The target was a DUF4926 domain-containing protein from the cyanobacterial order Nostocales. Its binding site spanned several strands and adjoining loops, against which a 71-residue minibinder laid two helices.

Target sequence: MTKSMPQLLDVVALTVDLPEYNLLRGQVGTIVELLADGAAFEVEFSDTNGQTYESVGLRPEQIMVLHFEPTSPNFVPEMVTA

Starting binder sequence: SAALQAFKRRMARSALDRMAEDLRRMRTASPGERRELRRQFDKDARTVQRLLRSLGEPDSPDGRELRRLTN

Co-folded model of the target and the binder:
Amino acid sequence: MTKSMPQLLDVVALTVDLPEYNLLRGQVGTIVELLADGAAFEVEFSDTNGQTYESVGLRPEQIMVLHFEPTSPNFVPEMVTA
Amino acid sequence: SAALQAFKRRMARSALDRMAEDLRRMRTASPGERRELRRQFDKDARTVQRLLRSLGEPDSPDGRELRRLTN
């Protein structure tokens, strides 16, 4: 049920700066290969047009999977209706 | 996740365009340049194939272009 591990083709953001690659926390990439028997990920960082500008092998703690869809937060206050 | 799917389609389109340009460049490239262009081409082909499979679109126009470029 819960998807806790990054997978091929997940869109991810850096959780840390990587100054040796001129990458900053929050920069967006896509997992394109699994490395080290799944212990690491090759991530291509791309702009909003999908153009890749860097490719780096990263550990799971250096990335977070991005979710673009709303979730259903259950402690939401009373929903407003017009 | 429509926004993620749209981004993945843009990434696939960008990679296909890069593959087509790499093929054109290979025709006049030095042997060293051609080896690097081929490596990049092969990596992009794998990425496009995975993206299109993930999108459920292997027989879309992009899927047909991937097959044409790799054939």

On the target, the strands presented nonpolar Leu9, Val11 and Val32, polar Thr30, and acidic Glu33, Glu42 and Glu44, while the loops supplied Phe68 and the stretch from Thr48 through Gln51. All structures were predicted, and each effect on binding was a computational judgement of the modelled interface, not a measurement. Every step was compared with the parent sequence, meaning the best design up to that point.

## Step 1: Positions 3 and 50

Mutating binder Ala3 to Phe and Arg50 to Val was expected to give a weaker binder. Ala3 had only grazed target Phe68, whereas Arg50 had rested against target Leu9, hydrogen-bonded to the Val32 backbone and formed a salt bridge with Glu33. Valine can make neither polar interaction, but the variant could not be placed reliably, and the two mutations were not separated.

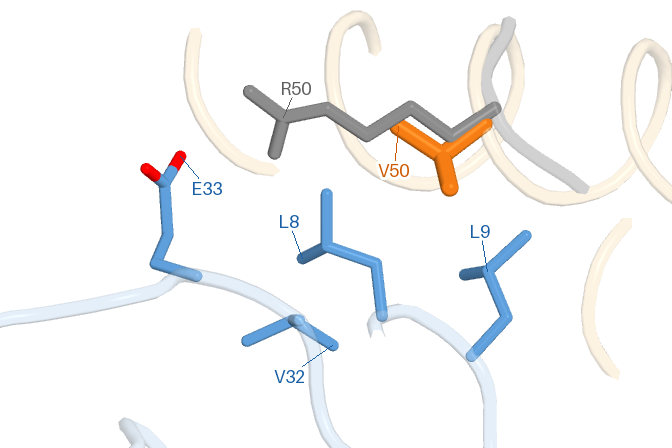
Arg50 to Val, overlaid on the parent pose, with the old side chain in gray, the new in orange and target Leu8, Leu9, Val32 and Glu33 in blue. These views use one predicted model apiece and draw its polar contacts as dashes; a bond that most other predictions lack is treated as absent in the text.

## Step 2: Position 7

With Phe7 to Trp, the design was expected to be a stronger binder, and it became the parent sequence. Phenylalanine had contacted target Val11. Tryptophan kept that contact, reached Val28 and hydrogen-bonded to Thr30. Its larger ring, which carries an NH donor, probably suited a patch where two valines adjoined a hydroxyl group.

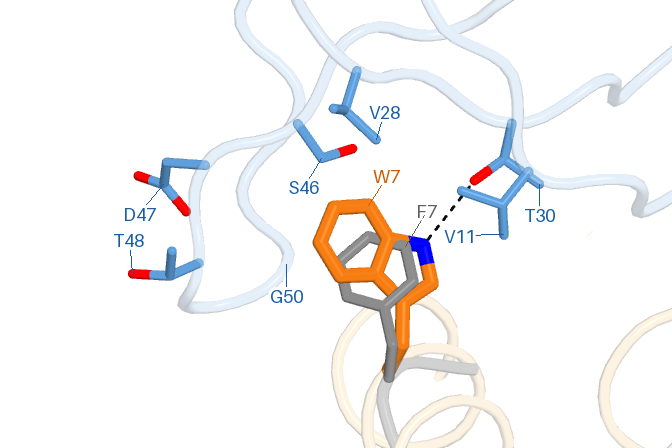
Phe7 to Trp, with target residues including Val11, Val28 and Thr30.

## Step 3: Positions 10 and 51

A much weaker binder was predicted for Arg10 to Ser combined with Leu51 to Met. Arg10 had hydrogen-bonded to the backbone of target Thr48 and lain against Asn49, while binder Leu51 had met target Leu9. Serine may have been too short to reach the loop, although without a dependable model of the complex neither mutation could be singled out.

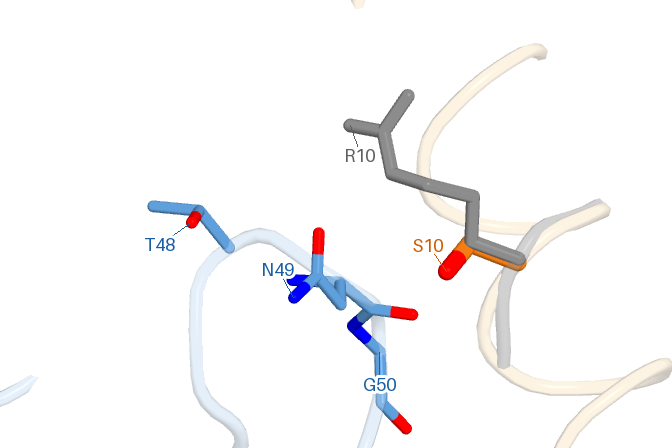
Arg10 to Ser, overlaid on the parent pose beside target Thr48, Asn49 and Gly50.

## Step 4: Positions 47 and 51

The variant carrying Thr47 to Ile and Leu51 to Phe was expected to be a far weaker binder. The original residues had sat against target Val32 and Leu9, respectively. Both replacements added bulk and might have crowded these strand residues, but the new binding arrangement was too uncertain to show this.

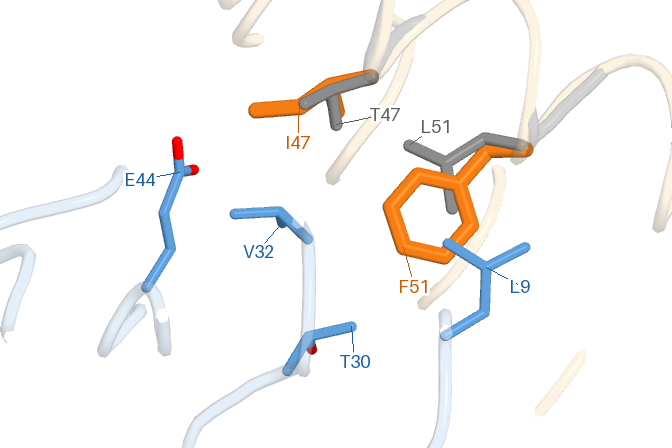
Thr47 to Ile and Leu51 to Phe, superimposed on the parent pose with target Leu9, Thr30, Val32 and Glu44.

## Step 5: Position 50

Arg50 to Ile, made alone, gave a much weaker predicted binder. Arginine had contacted target Leu8 and Leu9 while bonding to the Val32 backbone and pairing with Glu33. No trustworthy placement emerged for the variant, but the outcome suggested that a nonpolar side chain could not replace one offering reach, charge and hydrogen bonding together.

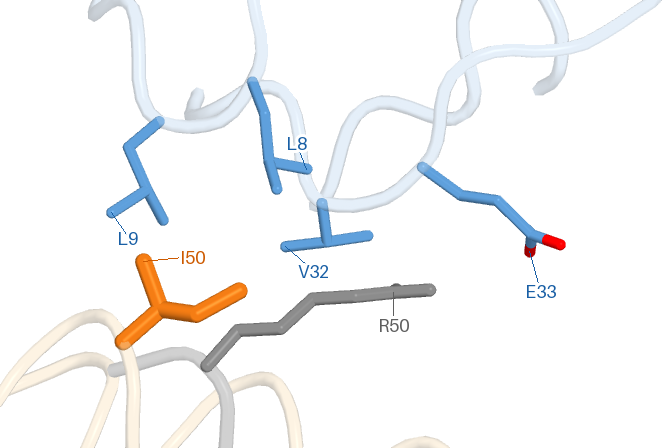
Arg50 to Ile near target Leu8, Leu9, Val32 and Glu33.

## Step 6: Position 18

Changing Arg18 to Met was expected to weaken the binder greatly. Arg18 had formed a salt bridge with target Glu44. Methionine is long but neutral, so the missing charge was a plausible cause, though the variant's own contacts could not be established.

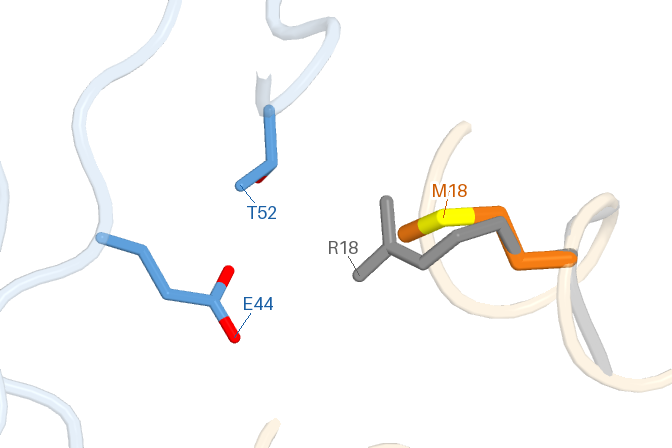
Arg18 to Met, overlaid on the parent pose with target Glu44 and Thr52.

## Step 7: Positions 44 and 50

Together, Asp44 to Thr and Arg50 to Glu were predicted to make a far weaker binder. The first mutation removed a negative charge near target Glu44, but the second put one where arginine had paired with target Glu33. The complex was not modelled with confidence. Losing Arg50 could have sufficed, as in step 5, so the effect of Thr44 remained unknown.

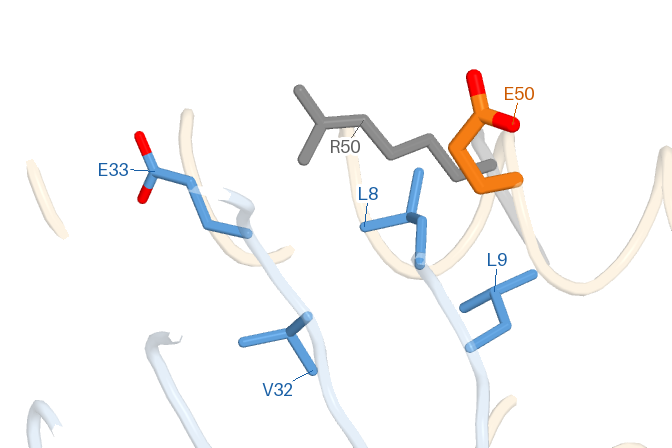
Arg50 to Glu beside target Leu8, Leu9, Val32 and Glu33.

## Step 8: Position 8

A stronger binder was expected from Lys8 to His, which joined Trp7 in the parent sequence. Lysine had scarcely reached target Leu9, whereas histidine settled against it and hydrogen-bonded to its backbone. Binder Leu4 also gained contact with target Val11. A compact polar ring apparently fitted this strand better than a flexible, charged chain.

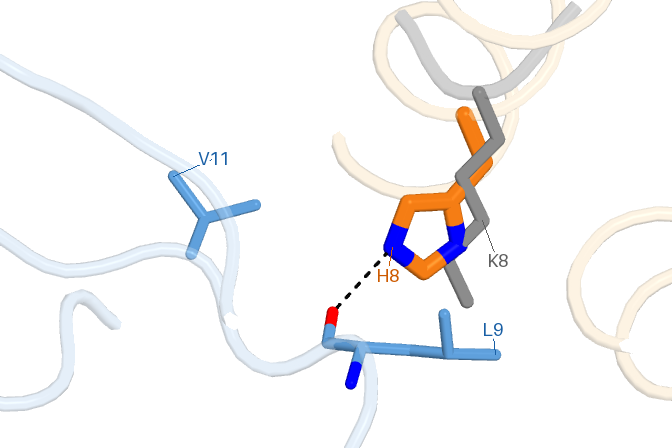
Lys8 to His with target Leu9 and Val11.

## Step 9: Position 47

Thr47 to Phe produced what was expected to be a much weaker binder. The ring contacted target Leu9 and Thr30 in addition to Val32, but the first helix lost contacts. Binder Met11 exchanged target Thr30 for Gly50, Leu4 lost target Val11, and Arg10 lost target Asn49. Bulk here may have disturbed the seating of the neighbouring helix, a reading compatible with step 4.

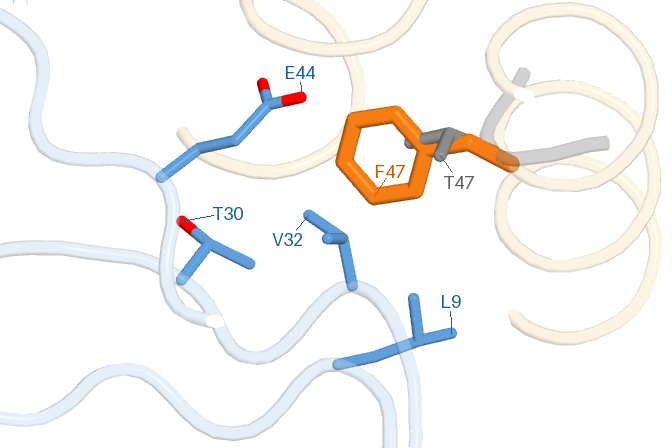
Thr47 to Phe among target Leu9, Thr30, Val32 and Glu44.

## Step 10: Positions 7 and 25

Pairing Trp7 to Tyr with Arg25 to Glu yielded a weaker predicted binder. Tyrosine retained target Val11 and bonded to the Ser46 backbone, but gave up Val28 and Thr30, and binder Ser14 no longer packed against target Gly50. Position 25 made no consistent contact in either form, so the visible changes centred on position 7, although an effect of the charge reversal could not be excluded.

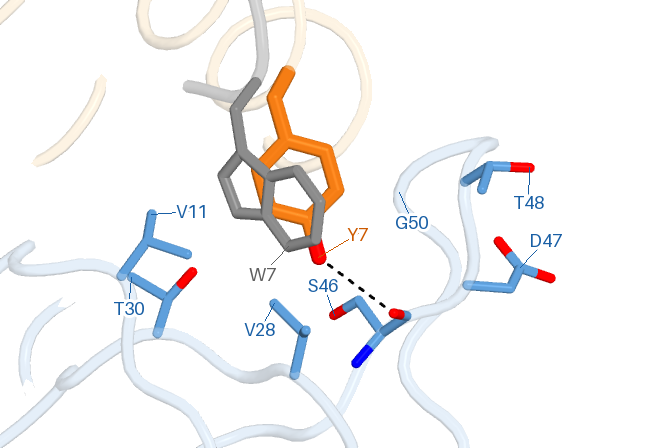
Trp7 to Tyr, with target residues including Val11, Val28, Thr30 and Ser46.

## Step 11: Position 46

After mutation of Arg46 to Gly, the binder was expected to be weaker. Its salt bridge to target Glu33 disappeared, as did those from binder Lys43 to target Glu44 and binder Arg50 to target Glu33. Glycine disfavours helices, so a looser second helix might have explained the wider losses.

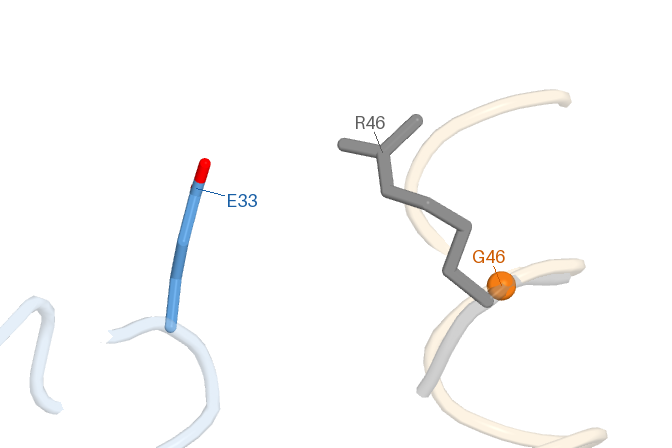
Arg46 to Gly opposite target Glu33.

## Step 12: Positions 4 and 10

Leu4 to Tyr together with Arg10 to Asp was predicted to give a weaker binder. Tyr4 preserved the contacts with target Val11 and Phe68 and added hydrogen bonds to the Leu9 and Val11 backbone. Asp10, however, lost the bond to target Thr48 and merely brushed the loop. That loss may have outweighed any benefit from tyrosine, which was not tested alone.

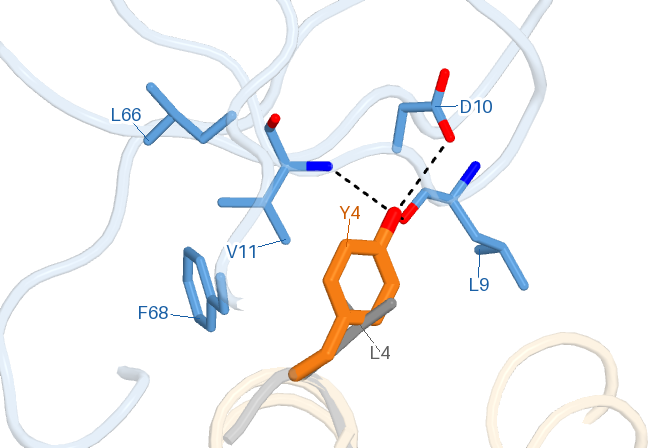
Leu4 to Tyr, with target residues including Leu9, Val11 and Phe68.

## Step 13: Position 7

On its own, Trp7 to Tyr was expected to make the binder weaker. Tryptophan's packing with target Val11 and Val28 and its bond to Thr30 gave way to glancing contacts with Thr30, Ser46 and Asp47. Binder Ser14 again lost its packing against target Gly50. Tyrosine sat differently than in step 10, but neither model reproduced the fit of the indole ring.

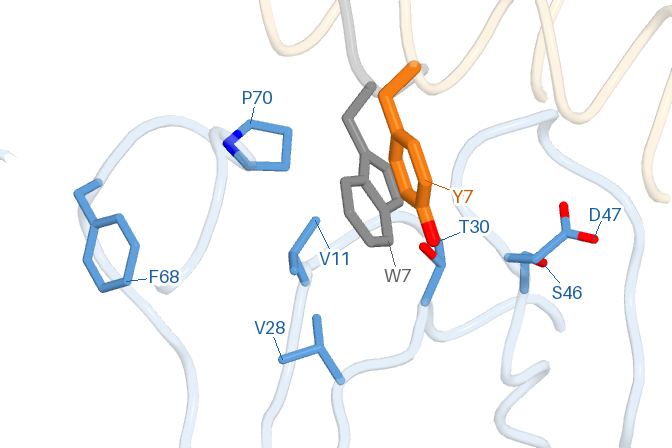
Trp7 to Tyr, with target residues including Val11, Val28, Thr30, Ser46 and Asp47.

## Step 14: Position 10

The prediction for Arg10 to Leu was a weaker binder. Leucine lay against target Asn49 and Gly50, but its side chain could not hydrogen-bond to the Thr48 backbone. Along with steps 3 and 12, this suggested that the loop favoured a long hydrogen-bond donor.

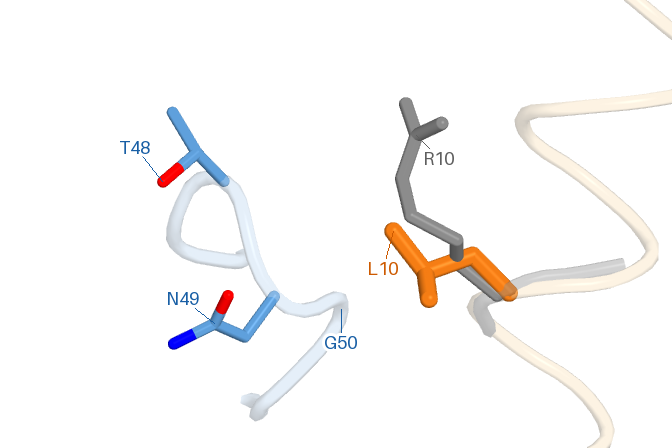
Arg10 to Leu beside target Thr48, Asn49 and Gly50.

## Step 15: Position 3

Ala3 to Gln left expected binding essentially unchanged, and the parent sequence was retained. Both residues leaned on target Phe68, so the longer polar side chain seemed to offer that aromatic ring little extra.

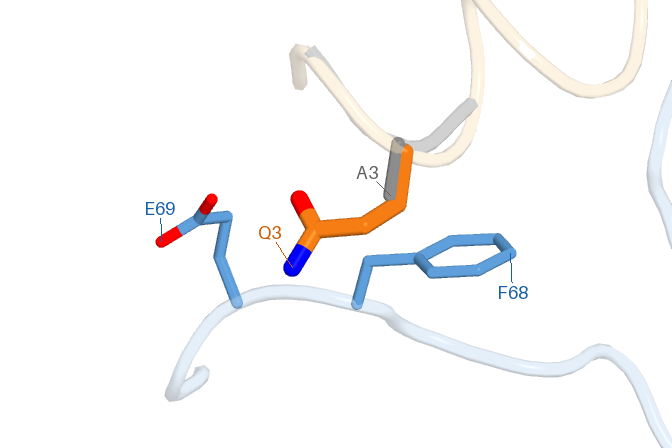
Ala3 to Gln near target Phe68 and Glu69.

## Step 16: Positions 14 and 15

The combination of Ser14 to Ala and Ala15 to Lys was expected to be a stronger binder and was carried forward. Ala14 packed against target Gly50 and Gln51, giving up serine's hydrogen bonds to them, and binder Arg10 lost contact with target Asn49. Lys15 formed a salt bridge with target Glu44, where alanine had lacked a steady partner. The added charge pair was a plausible contributor, but neither mutation was isolated.

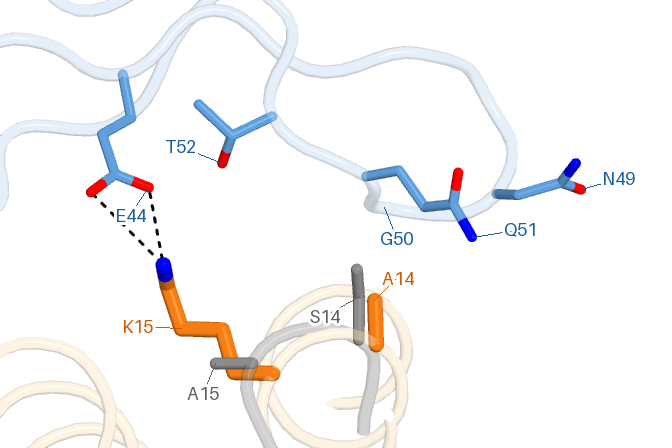
Ser14 to Ala and Ala15 to Lys, with target residues including Glu44, Gly50 and Gln51.

## Step 17: Positions 3 and 4

Mutating Ala3 to Ile and Leu4 to Val gave a stronger predicted binder, and both mutations were kept. Position 3 still met target Phe68, and position 4 still met Val11 and Phe68. The redistributed nonpolar bulk may have fitted more closely, but the unchanged contacts did not explain the gain.

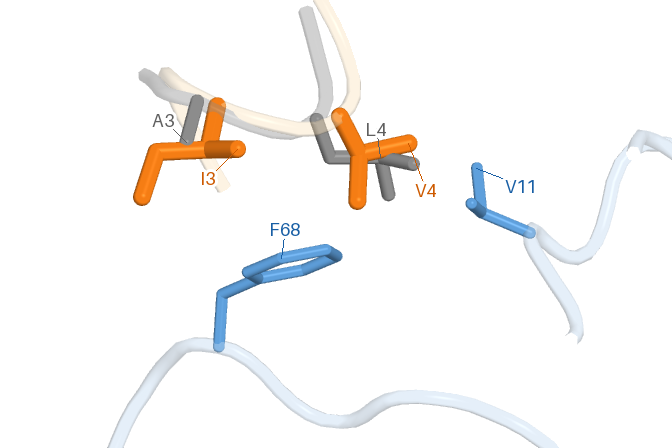
Ala3 to Ile and Leu4 to Val against target Val11 and Phe68.

## The resulting interface

The best design carried Ile3, Val4, Trp7, His8, Ala14 and Lys15. Its interface was modelled with confidence, and it was expected to be a far stronger binder than the starting design.

Final binder sequence: SAIVQAWHRRMARAKLDRMAEDLRRMRTASPGERRELRRQFDKDARTVQRLLRSLGEPDSPDGRELRRLTN

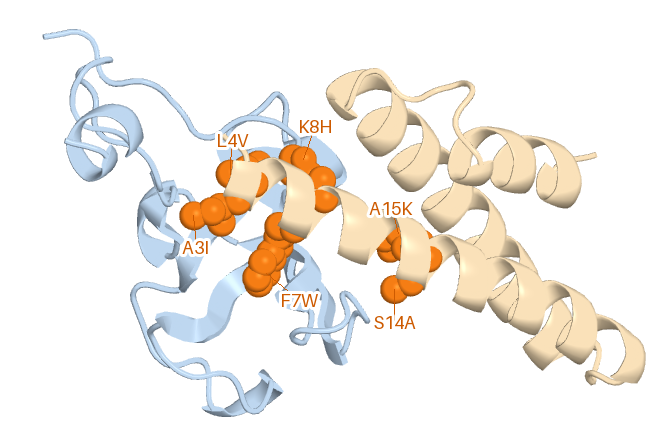
The whole final complex, with the target in pale blue, the binder in pale orange and side chains differing from the start as orange spheres.

On the binder's first helix, the predictions favoured tryptophan at position 7, spanning target Val11, Val28 and Thr30, and histidine at 8, against target Leu9. Both combined packing with a hydrogen bond. Arginine was preferred at 10, for the target's Thr48 backbone, and at 18, where it had paired with target Glu44 in an earlier parent sequence. Branched nonpolar residues at 3 and 4, near target Phe68, were supported only as a pair, as were alanine at 14 and lysine at 15.

On the second helix, the predictions favoured keeping Arg46 and Arg50 opposite target Glu33, and the small Thr47 against target Val32. Binder Met11, Lys43 and Leu51 also lined the interface but were never varied alone. The changes to avoid, according to these models, were removing the interface arginines, exchanging Trp7 for tyrosine and placing a large ring at position 47, where extra local contacts came at the expense of others.